The target is an ANTAR domain-containing protein from Micromonospora, and the sequence used here may be a single domain of it. Its site is a helical surface where alanine, valine and leucine side chains lie among serines and a few charged residues.

Target sequence: MESGRPIDGAPPRVDCRRVARCLRSMSLFAEGAAAMALALGREDAVSCAVVLSAVLRSAAEVVEGPLRP

The binder is a 123-residue nanobody (VHH) that starts as: DVQLVESGGGLVQPGGSLRLSCAASGFPFSNYLMSWFRQAPGKEREFIGAISPSGASTYYADSEKGRFTISRDNSKNTLYLQMNSLRPEDTAVYYCAALDLRVYDPSRHKAYWGQGTLVTVSS

The predicted pose of the binder on its target:
Amino acid sequence: MESGRPIDGAPPRVDCRRVARCLRSMSLFAEGAAAMALALGREDAVSCAVVLSAVLRSAAEVVEGPLRP
Amino acid sequence: DVQLVESGGGLVQPGGSLRLSCAASGFPFSNYLMSWFRQAPGKEREFIGAISPSGASTYYADSEKGRFTISRDNSKNTLYLQMNSLRPEDTAVYYCAALDLRVYDPSRHKAYWGQGTLVTVSS
């Protein structure tokens, strides 16, 4: 991801590692929300928090996977 | 077939300690947020705490005040609750629960629950 990586002459448009780390951090926050919603017995909030966490984790994998196995 | 089996409950004197276990099978344990609840006779179910799928983050109810510690061993598919400085009001059936954070399914299986293990604290 740093200087010296092979490219086709185009500059890197986005630092995929940094973006992926951010998305994973947000996913961890959503995990805390899911735990809190579970503790409160709020079924709708559990569902929302679970979906958000899963979406953010999947996005991190997509952003990083094609560029970094 | 999903199973969560709590163990380690029993009779203990006030001030004592117990370690509860929750053995999991039939699902990818390391993908699940795991939690502990308890229910005393005649009372509503009470949240104790939860632990993230990797074990990196733990969440505790304010009422526990650092007497209880949640941990997990993903290589053994087992969740733990270490309880110290036990009091008579800790007498309850203790349950573990699992919540899948990777796939949303609002219609059916949002959480799995164990059968519970009884903890009695009495002098």

Every structure and binding outcome here is computed rather than measured. Numbering is sequential along each chain and follows no antibody scheme. Each variant is built on the incumbent, the best design so far, and compared with it. The starting design has no reliably predicted placement on the target.

For binding to the target, is K110V, in the binder's CDR3 loop, an upgrade or a downgrade?

Prediction: A downgrade. A long, positively charged lysine becomes a short, branched valine. Neither design docks convincingly, so contacts cannot explain the loss.

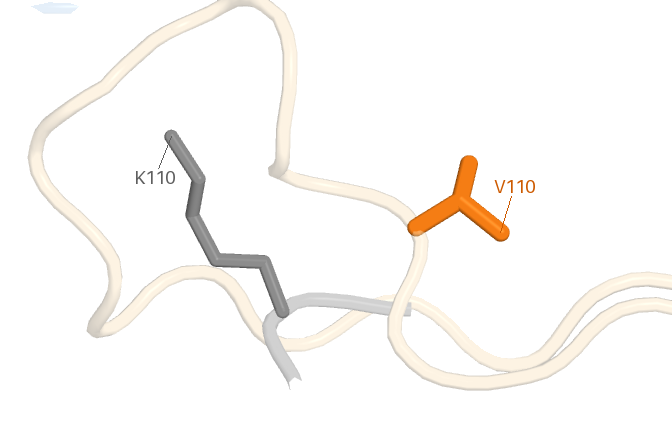
K110V, with the old binder laid onto the new pose, shows the old side chain in gray and the new in orange, with no target residue (blue in close-ups) near enough to draw. In every panel, a dashed line is a polar contact in that particular model; only those that persist from model to model count as bonds in the text.

What is the expected binding outcome of S35R, in CDR1, relative to the incumbent?

Prediction: Likely impaired. Arginine brings bulk and charge where serine is small and neutral, but without a settled binding mode the cause is uncertain.

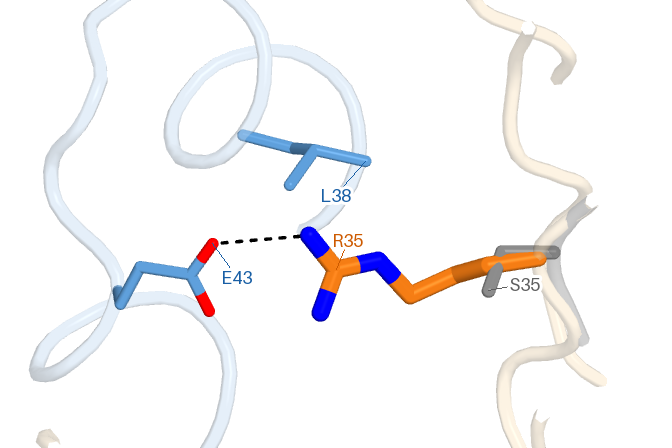
S35R is shown with target Leu38 and Glu43, the old binder laid onto the new pose.

Does P106S, in CDR3, help or hurt?

Prediction: It hurts. Proline restricts the backbone, so serine may loosen the loop, though there are no dependable contacts to check this against.

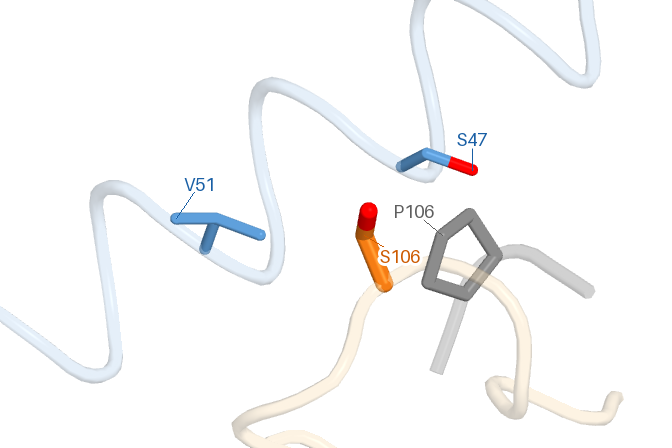
P106S is shown with target Ser47 and Val51.

If the binder carried S35T, would its binding get stronger?

Prediction: No, it is expected to weaken. Threonine keeps the hydroxyl and adds only a methyl group. Placement remains uncertain, but since arginine also loses, this position may have little spare room.

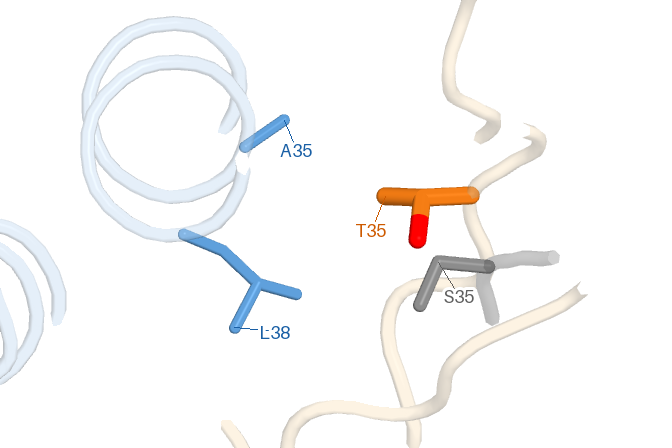
S35T is shown with target Ala35 and Leu38.

I'm worried K110L might wreck binding. Should I be?

Prediction: Yes, binding is predicted to worsen. Leucine reaches farther than valine but likewise removes the charge, and the complex stays poorly defined.

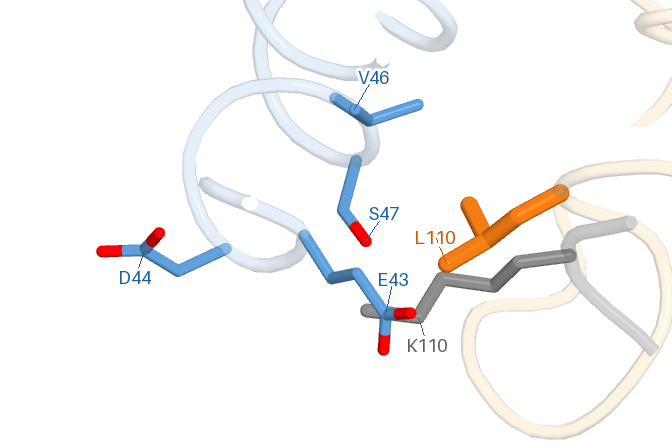
K110L is shown with target Glu43, Asp44, Val46 and Ser47.

True or false: K110F would boost the binder's affinity?

Prediction: False; modelled affinity goes down. An aromatic ring also falls short of lysine, with no trustworthy interface to show why.

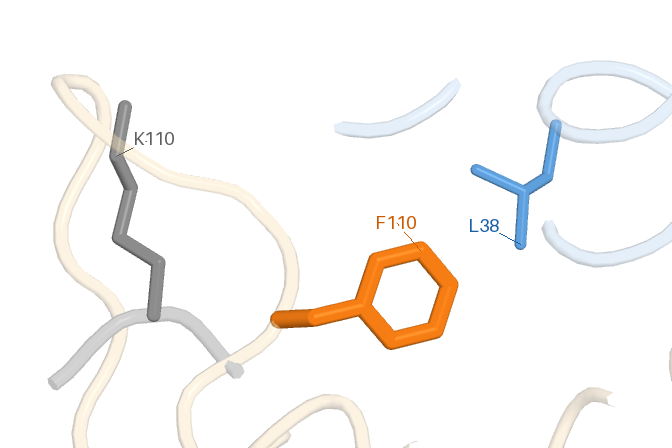
K110F is shown with target Leu38, the old binder laid onto the new pose.

Is the L99V variant, altered near the start of CDR3, an upgrade or a downgrade?

Prediction: Neither; a sideways move. The side chain loses a carbon and stays hydrophobic. Docking is still unresolved, and the incumbent keeps Leu99.

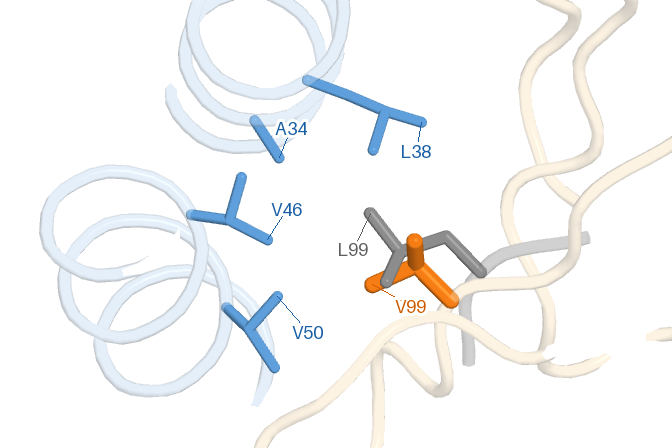
L99V is shown with target Ala34, Leu38, Val46 and Val50.

How is K110W expected to bind relative to the incumbent?

Prediction: Likely less well. Tryptophan joins valine, leucine and phenylalanine in losing to lysine. Their range of sizes suggests that lost charge or polarity matters, although no reliable contacts confirm it.

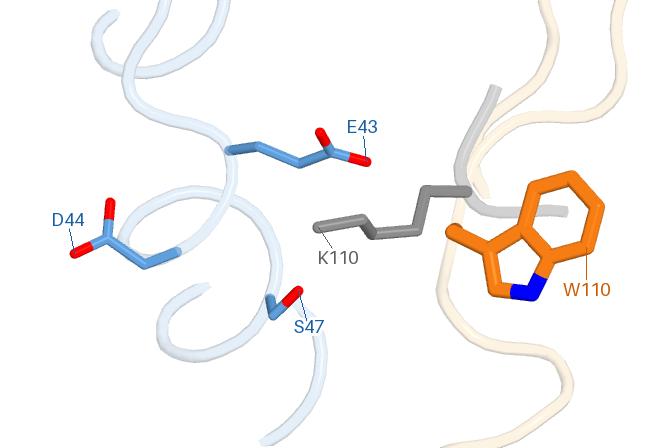
K110W is shown with target Glu43, Asp44 and Ser47.

Does L33Y, in CDR1, help or hurt?

Prediction: It hurts. Leucine gives way to a larger ring tipped with a hydroxyl. The binder's position is too uncertain to tell whether shape or polarity is responsible.

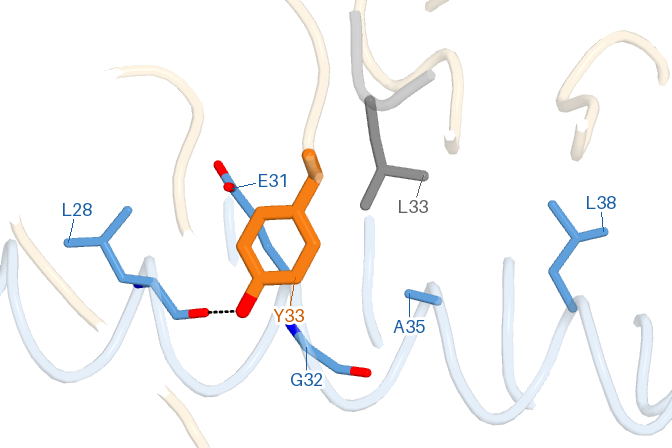
L33Y is shown with target Leu28, Glu31, Gly32, Ala35 and Leu38.

Would Y59I, in CDR2, make binding stronger?

Prediction: No, modelled binding weakens instead. Isoleucine lacks both the flat ring and the hydroxyl of tyrosine, and neither complex is defined well enough to say which is missed.

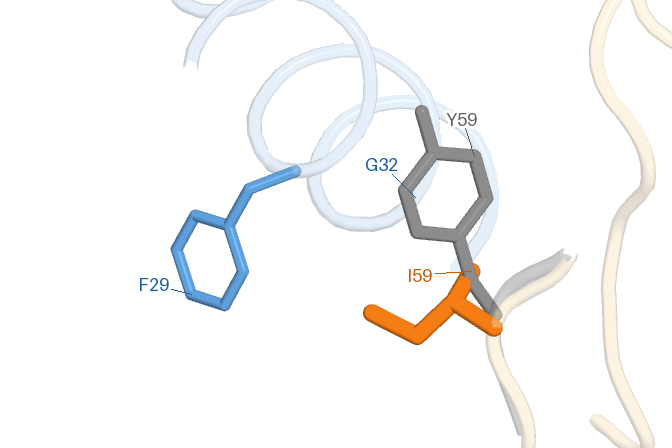
Y59I is shown with target Phe29 and Gly32, the old binder laid onto the new pose.

Should I worry that Y59K might damage binding?

Prediction: Yes, binding is expected to suffer. Docking remains unsettled, but with a charged chain and an aliphatic one both losing, tyrosine itself seems useful. The starting design is still the incumbent.

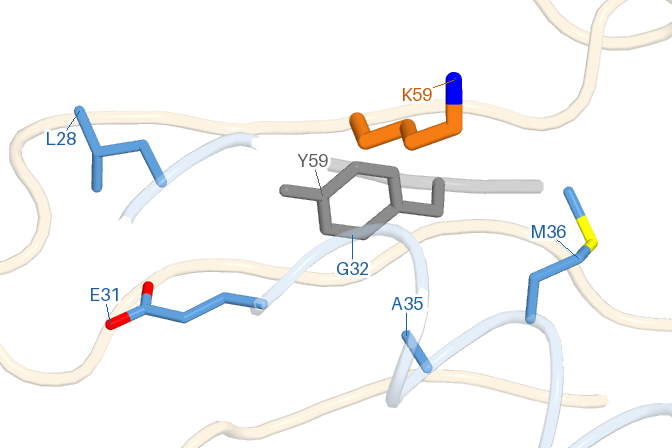
Y59K is shown with target Leu28, Glu31, Gly32, Ala35 and Met36.

True or false: L101M, in CDR3, would raise affinity?

Prediction: True, predicted affinity rises by a large margin. The binder goes from an uncertain placement to a well-defined one. Its Met101 rests against target Glu31, Ala34 and Val50, and its backbone there forms a hydrogen bond with target Arg57. Methionine is unbranched and flexible, so it plausibly fits a space that forked leucine cannot. This variant becomes the incumbent.

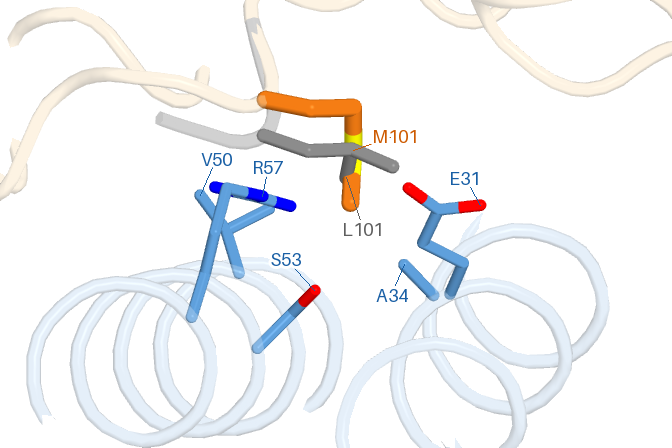
L101M is shown with target Glu31, Ala34, Val50, Ser53 and Arg57.

Is M101W an upgrade or a downgrade?

Prediction: A large downgrade. The arrangement in which methionine meets target Glu31, Ala34, Val50 and Arg57 gives way to no dependable placement at all. Tryptophan is probably too broad and rigid, so hydrophobicity alone seems insufficient here. Met101 stays.

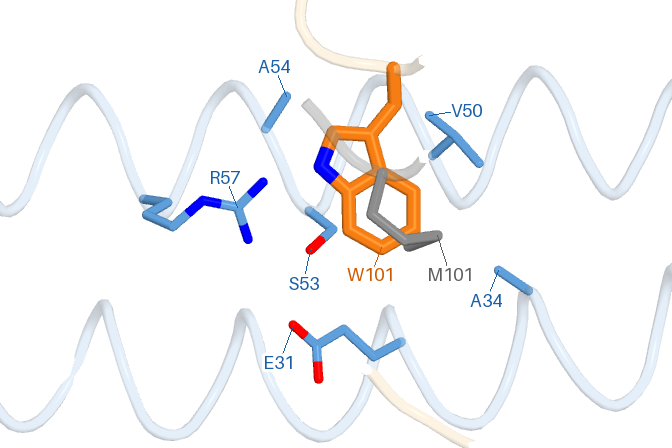
M101W is shown with target Glu31, Ala34, Val50, Ser53, Ala54 and Arg57.

What binding outcome is expected for P106T relative to the incumbent?

Prediction: Likely impaired. Binder Pro106 only grazes target Ser47, whereas Thr106 makes a backbone hydrogen bond to it, and binder Tyr59 gains a hydrogen bond to target Glu31. However, binder Pro53 loses its packing against Glu31, and binder His109 its hydrogen bond to Ser47. Since serine also loses at position 106, proline's hold on the loop shape may outweigh the new bonds. Pro106 is kept.

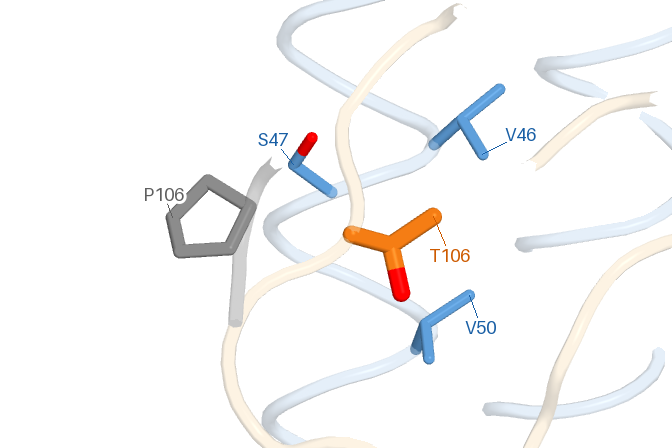
P106T is shown with target Val46, Ser47 and Val50.

Does A111L, near the end of CDR3, help or hurt?

Prediction: It helps. Alanine scarcely reaches target Leu38, while the longer leucine packs against it, probably burying more hydrophobic surface. In the binder's framework, Phe47 gains packing against Leu38 as Phe37 loses it. The change joins L101M in the incumbent.

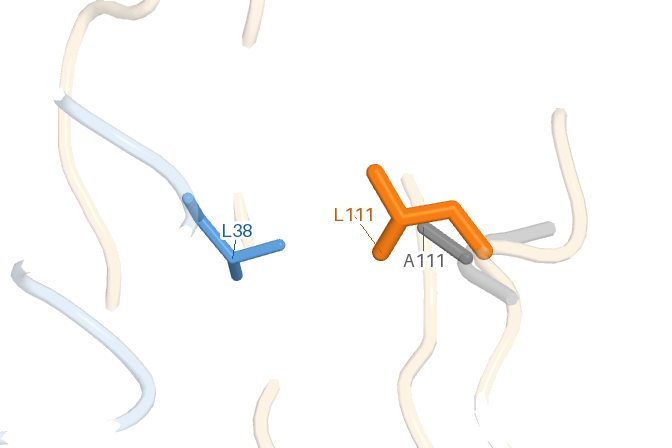
A111L is shown with target Leu38.

If the binder carried H109V, in CDR3, would it bind more strongly?

Prediction: Yes, computed binding strengthens. Valine keeps histidine's packing against target Ser47 and Val50 but gives up the hydrogen bond to Ser47. Elsewhere, binder Arg102 gains a salt bridge with target Glu61. The benefit may come from a compact nonpolar fit, the new charge pair, or both. The change is carried forward.

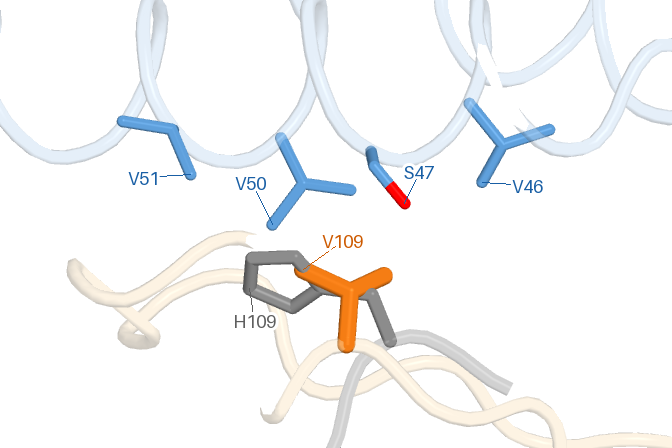
H109V is shown with target Val46, Ser47, Val50 and Val51.

I'm concerned that S52T, in CDR2, might spoil binding. Should I be?

Prediction: No, it seems to leave modelled binding alone. Serine and threonine both just brush target Glu31. Binder Leu33 picks up packing against target Ala35 without a clear benefit, so the incumbent keeps Ser52.

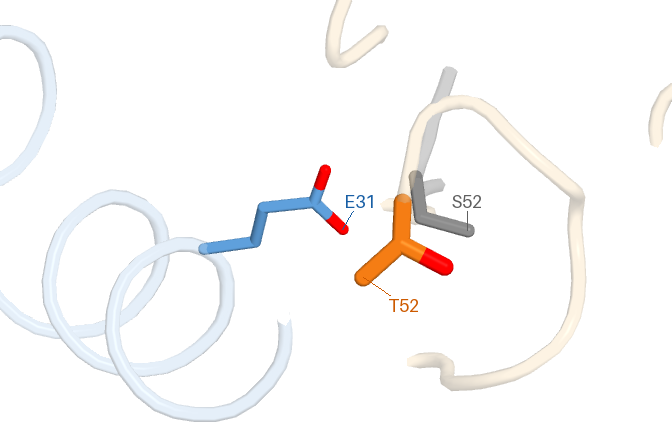
S52T is shown with target Glu31.

Which design comes out best?

The L101M/H109V/A111L variant ranks far above the start, and its interface is predicted with confidence.

Its sequence: DVQLVESGGGLVQPGGSLRLSCAASGFPFSNYLMSWFRQAPGKEREFIGAISPSGASTYYADSEKGRFTISRDNSKNTLYLQMNSLRPEDTAVYYCAALDMRVYDPSRVKLYWGQGTLVTVSS

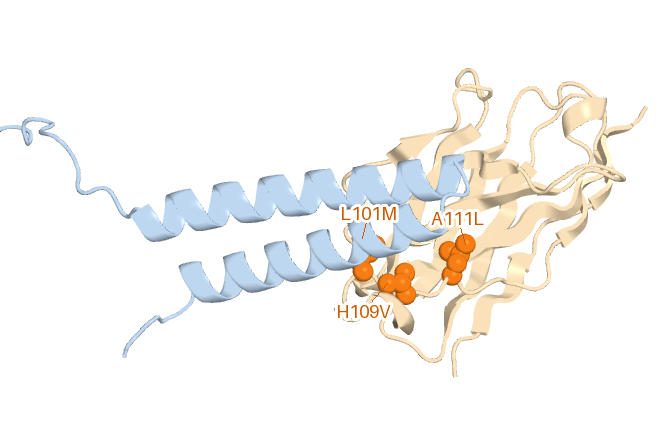
The whole final complex shows the target in pale blue and the binder in pale orange, with side chains that differ from the start as orange spheres.

What does this target want from a binder?

The predictions favor closely fitted, mostly nonpolar side chains laid along its helices, chiefly by CDR3. Binder position 101 has the largest effect, preferring flexible methionine against target Glu31 and Val50, with a backbone hydrogen bond to Arg57. Position 109 favors compact valine against target Ser47 and Val50, and position 111 a leucine long enough to reach target Leu38.

In the same loop, Leu99 covers target Val46 and Val50, and Pro106 meets target Val51. Binder Tyr104 lies along target Ala54, Val55 and Ser58, hydrogen bonding to that serine. Binder Arg102 pairs with target Glu61 while resting against the like-charged Arg57. Beyond CDR3, binder Phe47 contacts target Leu38 and Ala39, binder Pro53 meets target Glu31, and binder Tyr59 covers target Gly32 and Ala35. No variant changes positions 47, 53, 102 or 104, so their roles rest on the modelled structure alone.

The predictions disfavor leucine or tryptophan at binder position 101, and serine or threonine in place of Pro106. On the starting design, where contacts offer no explanation, they also disfavor hydrophobic replacements for Lys110, arginine or threonine at 35, tyrosine at 33, and isoleucine or lysine at 59. Overall, they appear to reward side-chain fit more than added hydrogen bonds.